Designing a nanobody against a DUF4258 domain-containing protein

The target is a DUF4258 domain-containing protein from Pseudomonadota.

Target sequence: MKPSATYTMHATQRMHERGITQAHTQIVLKYGEINCDSYVLNQKNTQKTIHDLQKNCRKATPSQQASLQHDLKILKQILDKGGVVVVEYNNAVLTCYNFNSHKRRKNYHR

Starting nanobody, numbered sequentially along the chain: DVQLQESGGGLVQAGGSLRLSCAASGSSSSFDNSGWWRQAPGKEREFVARIIIFGNKYLADSVKGRFTISIDSAENTLALQMNRLKPEDTAVYYCFAREYAAYWGQGTQVTVSS

Backbone model:
Amino acid sequence: MKPSATYTMHATQRMHERGITQAHTQIVLKYGEINCDSYVLNQKNTQKTIHDLQKNCRKATPSQQASLQHDLKILKQILDKGGVVVVEYNNAVLTCYNFNSHKRRKNYHR
Amino acid sequence: DVQLQESGGGLVQAGGSLRLSCAASGSSSSFDNSGWWRQAPGKEREFVARIIIFGNKYLADSVKGRFTISIDSAENTLALQMNRLKPEDTAVYYCFAREYAAYWGQGTQVTVSS
Repeated sequence: MKPSATYTMHATQRMHERGITQAHTQIVLKYGEINCDSYVLNQKNTQKTIHDLQKNCRKATPSQQASLQHDLKILKQILDKGGVVVVEYNNAVLTCYNFNSHKRRKNYHR
Repeated sequence: DVQLQESGGGLVQAGGSLRLSCAASGSSSSFDNSGWWRQAPGKEREFVARIIIFGNKYLADSVKGRFTISIDSAENTLALQMNRLKPEDTAVYYCFAREYAAYWGQGTQVTVSS
């Protein structure tokens, strides 16, 4: 049985406040750079991820291409937000925040 | 359920090399989104490397240029080639794979003597 991702009440509140959807968090978990419990898609690595997926999509099966097009759509939204950080521990999303808030990163780790 | 098993750890002198392997079992197992973490005694787990099909490879700054992550399609295994090992690399190394959630292996000990 495949476990579903869980979201704490805190994470759900932060998602609502910050305009971060479950789709955003799942894409950050899938493609993000990992630093401790944080998964990070900043502007640089989001742009690189978009480029790599677009370059490699011709190698993908039709089923994989549909999934890649979905991921690309969400990645572009993440890029437009300036990046997203997701904190996950024991397969639970604890919090998330927009990366462009780097002056306030310490205040948003919660 | 996915079960992961690491191998290839051991004792090596500083400057040496080791190759870790991770094998998966289960009906839907793959290493399309997978990687390695390590944990030294008394420290929190530290990210080492991650590989994502069609996407990025990530390496921790402390191992860039020394470690290489790869997937062996023929054997369906994840590999971590570790070169120019340092005593600071001494840790238990865990492989992980992510489908919806992350799954972890039991770990393999790497000890680098000076």

All structures and binding outcomes here are computer predictions rather than measurements.

Problem. The first candidate carries A101→R in the nanobody's CDR3. How does it compare with the starting sequence?

Solution. The modelled interaction gets stronger. Arginine packs against target N91, as alanine did, while the binder's framework R45 gains a salt bridge to target D37. The benefit may come from the larger side chain or from that indirect change. This candidate becomes the parent sequence.

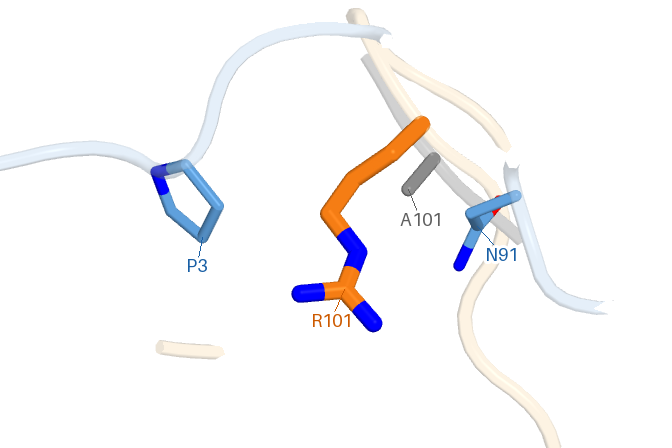
A101→R beside target P3 and N91, with the old side chain gray, the new one orange and target residues blue. Only one of the repeated predictions is pictured each time, with dashes for its possible hydrogen bonds; the text counts only contacts that most of the models share.

Problem. What does N56→R in CDR2 do?

Solution. Computed binding is essentially unchanged, so the parent sequence stays. Asparagine rested against target K48. Arginine does too and adds a salt bridge to target D52, but its positive charge near K48 may offset that gain. Binder F54 also trades contacts with target K59, A60 and Q64 for packing on L53.

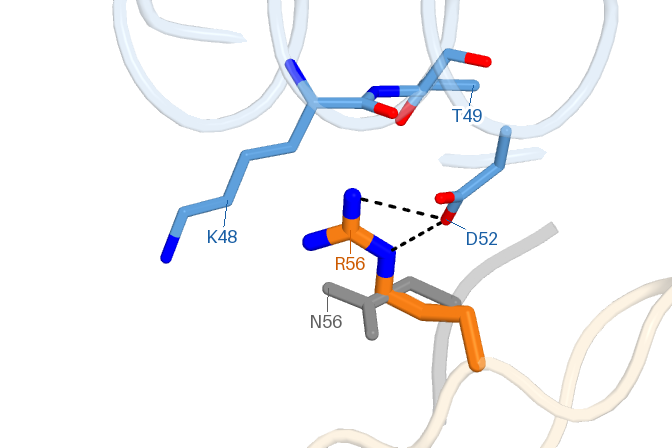
N56→R with target K48, T49 and D52.

Problem. How does S28→D in CDR1 fare?

Solution. It is level with the parent sequence by the score and is not kept. Serine only grazed target K2, and aspartate makes no lasting contact. A nearby opposite charge does not guarantee a salt bridge.

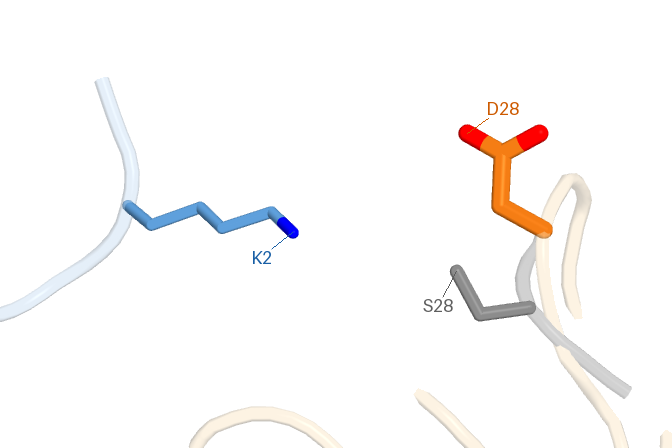
S28→D near target K2.

Problem. What follows from I52→G in CDR2?

Solution. The modelled interaction gets much weaker, and the parent sequence stands. Isoleucine packed against target Y31, whereas the glycine candidate cannot be placed on the target with confidence. Removing the side chain probably takes away an important support and may loosen the loop.

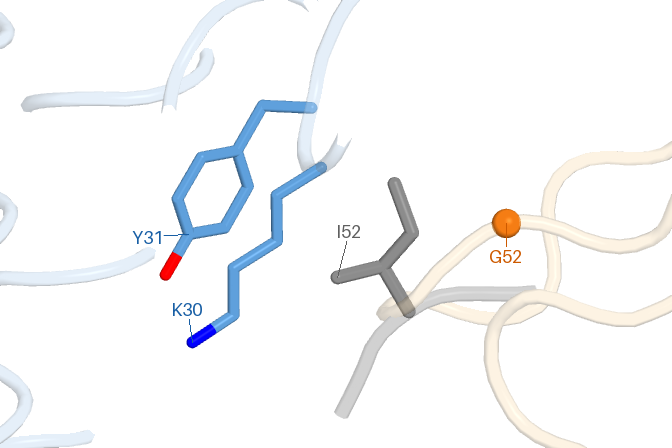
I52→G with target K30 and Y31.

Problem. How does an acid at CDR2 position 56, N56→E, perform?

Solution. Computed binding goes down, and the substitution is dropped. Glutamate turns the packing on target K48 into a salt bridge but lies against the like-charged target D52. Arginine tolerated the opposite compromise, so losses elsewhere may matter too: binder Y58 lets go of the target's Y31 backbone and G32, and binder R98 loses its hydrogen bond to target Y39.

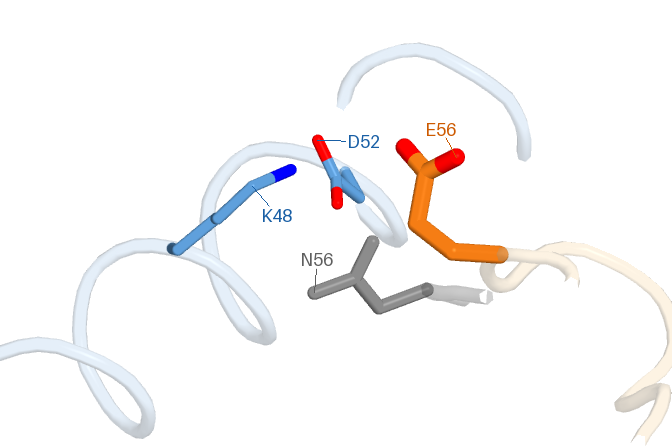
N56→E with target K48 and D52.

Problem. What is the effect of I53→P in CDR2?

Solution. This candidate is superior by the score and becomes the parent sequence. Isoleucine had no consistent partner, but proline packs against the target's helical K30 and Y31. The pose shifts, bringing binder F54 onto target L53 and S67 while giving up some contacts, including binder R45's salt bridge. Proline's rigid ring may hold the loop in a shape that suits this surface.

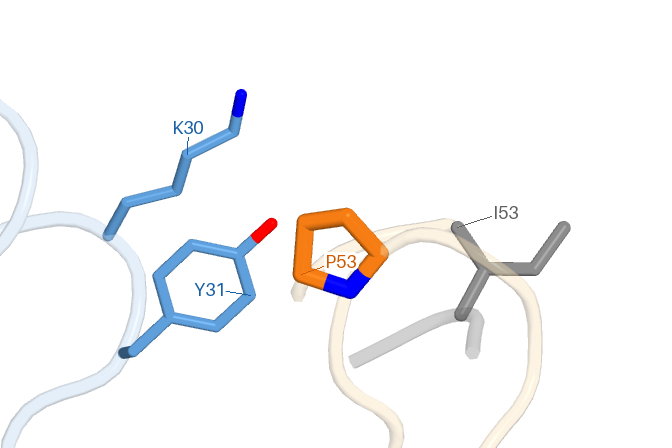
I53→P with target K30 and Y31.

Problem. Does reversing a CDR3 charge with E99→R matter?

Solution. Computed binding holds steady, and the parent sequence is retained. Neither side chain keeps a contact with the target in this pose, which probably explains the indifference to charge.

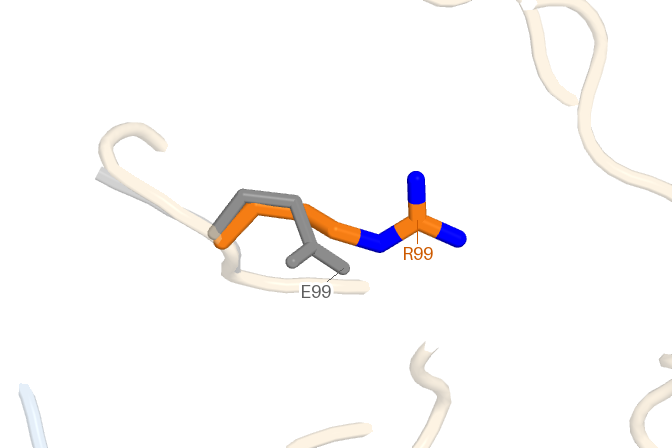
E99→R, with no target residue close enough to be drawn.

Problem. With proline now at position 53, what does N56→R do in CDR2?

Solution. Again the modelled interaction is about as strong as before, and arginine is not adopted. Here the binder's asparagine packed on target D52 and hydrogen-bonded to the target's own N56. Arginine forms a salt bridge with D52 but sits close to the positive target K48. The pose moves, restoring framework contacts while costing binder F54 some of its own, and the changes appear to cancel.

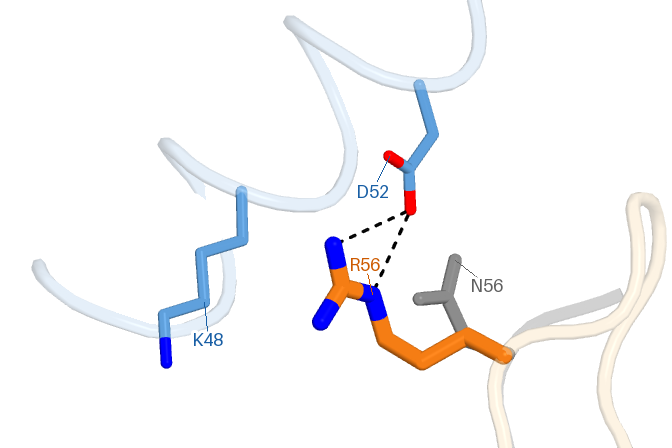
N56→R with target K48 and D52, the old binder laid onto the new pose.

Problem. How does the CDR1 substitution N33→W compare?

Solution. Computed binding goes down sharply, so asparagine stays. It hydrogen-bonded to the backbone of target K30, whereas tryptophan only packs against target L29 and K30. The pose shifts, binder R50 also loses its bond to K30, and binder P53 leaves target Y31. The large ring probably crowds a site suited to a small polar group.

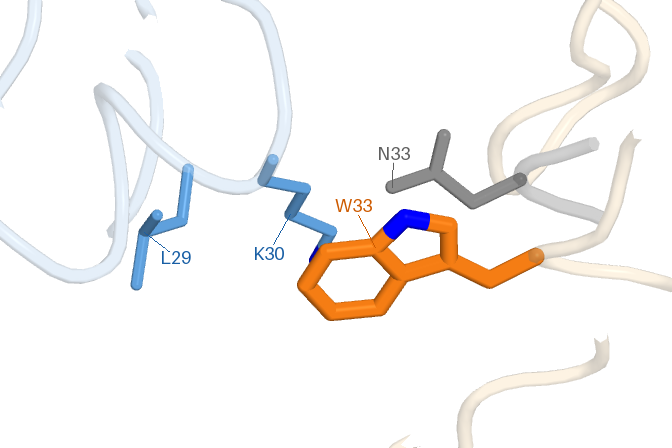
N33→W with target L29 and K30.

Problem. What happens with N56→H in CDR2?

Solution. The candidate roughly ties with the parent sequence by the score and is set aside. Histidine packs against target K48, replacing asparagine's contacts with target D52 and N56. In the shifted pose, gains by binder F47 and R50 seem to balance losses by binder P53 and F54.

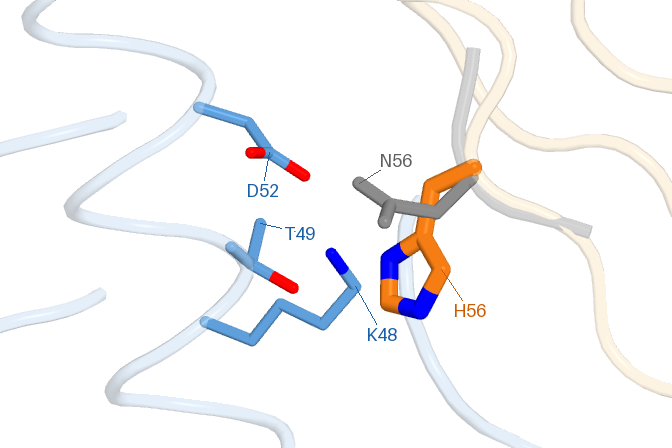
N56→H with target K48, T49 and D52, the old binder laid onto the new pose.

Problem. What does I52→K in CDR2 bring?

Solution. Computed binding goes up, making this the new parent sequence. Lysine preserves isoleucine's packing against target Y31 and adds a hydrogen bond to that residue's backbone. Its hydrocarbon stem can supply the support glycine lacked, and its amino tip probably accounts for the gain.

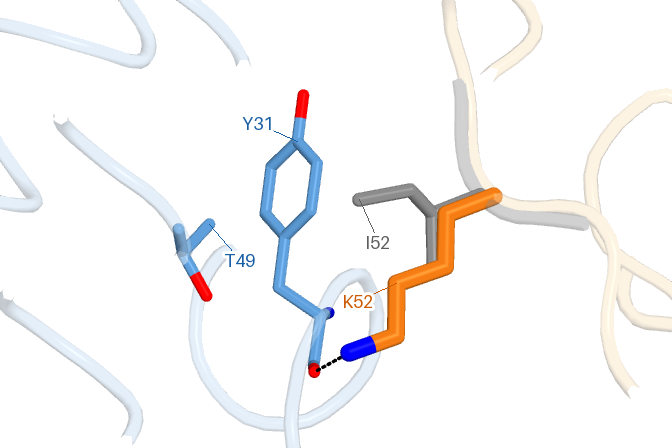
I52→K with target Y31 and T49.

Problem. How does F96→Y at the base of CDR3 fare?

Solution. The modelled interaction is little changed, and phenylalanine is kept. Both rings pack against I34 on a target strand, and the added hydroxyl finds no new partner.

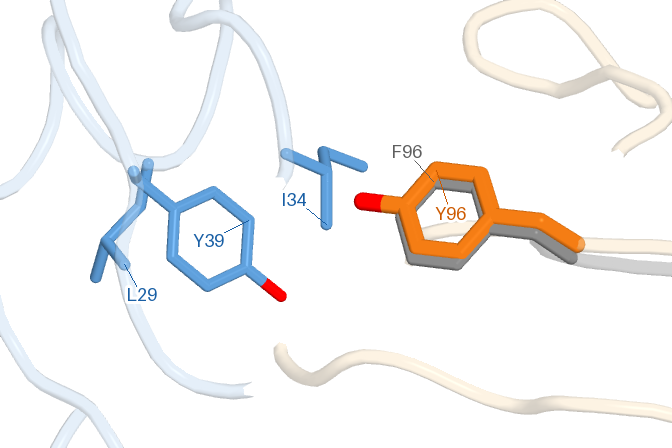
F96→Y with target L29, I34 and Y39.

Problem. What does F96→D do at the same position?

Solution. The candidate is far inferior by the score and is discarded. Aspartate loses the packing on target I34, the pose shifts, and binder R50 and K52 lose their hydrogen bonds to the target backbone at K30, Y31 and G32. Taken with the tyrosine result, this suggests that a ring against hydrophobic I34 helps seat the whole interface.

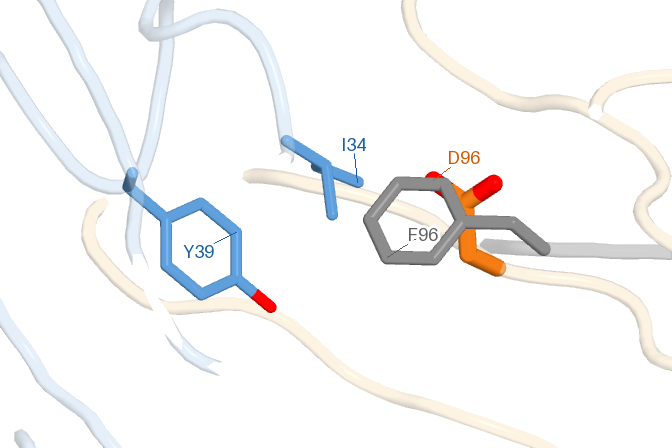
F96→D with target I34 and Y39.

Problem. What is the result of Y58→R in CDR2?

Solution. The modelled interaction gets weaker, so tyrosine remains. It packed against target K48 and D52 and hydrogen-bonded to D52. Arginine instead forms a salt bridge with target E33, as does binder K52, which stops packing on target Y31. The new charge pairs apparently do not repay the lost contacts.

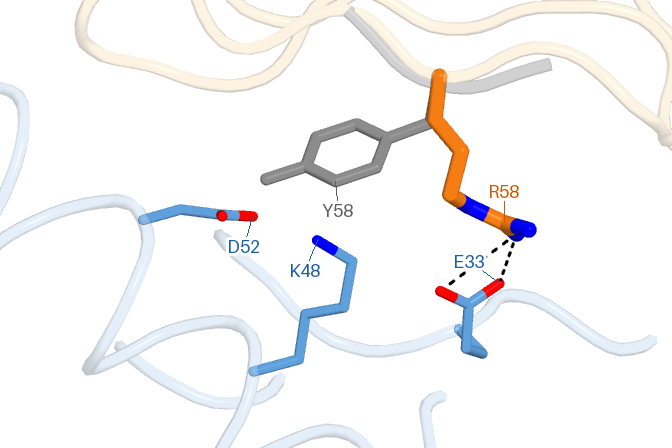
Y58→R with target E33, K48 and D52.

Problem. How does R98→K in CDR3 compare?

Solution. Computed binding falls, and the parent sequence is unchanged. Arginine packed on target L29, hydrogen-bonded to its backbone and to target Y39, and formed a salt bridge with target E88. Lysine merely packs against Y39, and new contacts from binder E99 and R101 do not compensate. The broad guanidinium group seems to matter because it can reach several partners at once.

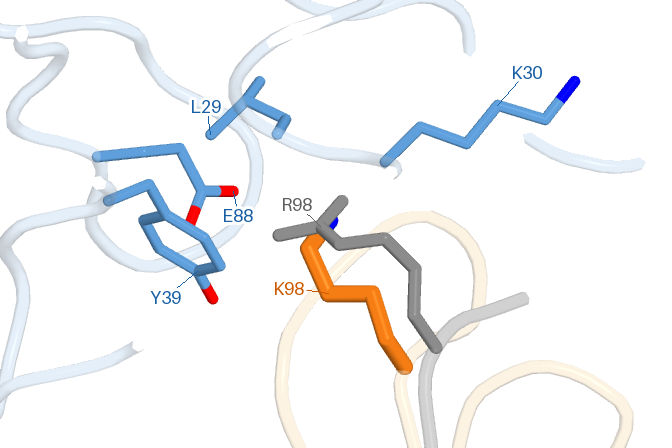
R98→K with target L29, K30, Y39 and E88.

Problem. What comes of A102→Y in CDR3?

Solution. It is inferior by the score and is not carried forward. Alanine just brushed target Y39 and E88. Tyrosine packs against target I34 and Y39 and hydrogen-bonds to the L29 backbone, but binder R98 loses its bonds to L29 and Y39. The ring appears to compete with that arginine for the same site.

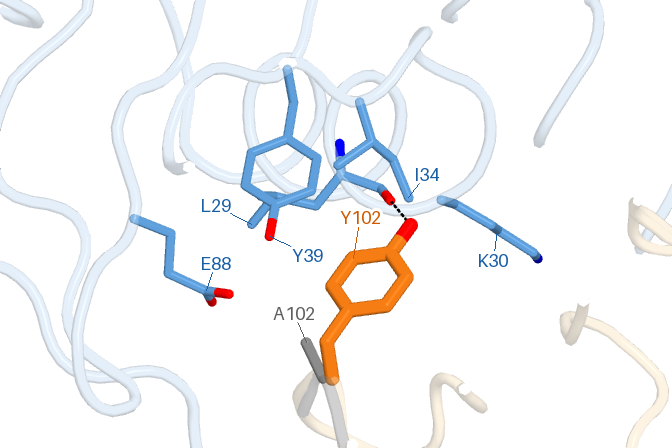
A102→Y with target L29, K30, I34, Y39 and E88.

The best design combines I52→K/I53→P/A101→R. Its computed binding is far stronger than that of the starting nanobody, and its interface is predicted with confidence.

Final sequence: DVQLQESGGGLVQAGGSLRLSCAASGSSSSFDNSGWWRQAPGKEREFVARIKPFGNKYLADSVKGRFTISIDSAENTLALQMNRLKPEDTAVYYCFAREYRAYWGQGTQVTVSS

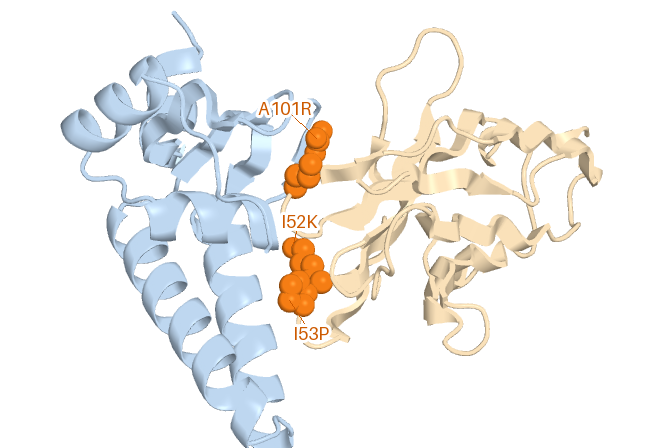
The final complex, with the target pale blue, the binder pale orange and the side chains that differ from the start as orange spheres.

The predictions favor a binder that hydrogen-bonds to the target backbone from L29 to G32, using a small polar N33 and the long side chains of R50, K52 and R98. Position 52 should also pack against target Y31, with proline beside it at 53. Arginine at 98 ties in target Y39 and E88, and arginine is preferred to alanine at 101, against target N91.

Aromatic residues surround these bonds. Phenylalanine or tyrosine at binder position 96 covers target I34 alongside binder W37, and binder Y58 lies against target K48 and D52. Binder F54 packs on the helical surface around target L53 and L68, although neither it nor W37 was varied.

The predictions argue against glycine at binder position 52, acids at 56 or 96, arginine at 58, lysine at 98, and bulky rings at 33 or 102. The substitutions tried at 28 and 99, and arginine or histidine at 56, offer no predicted gain. On this target, new contacts tend to help the modelled interaction when they leave the central hydrogen bonds and packing in place.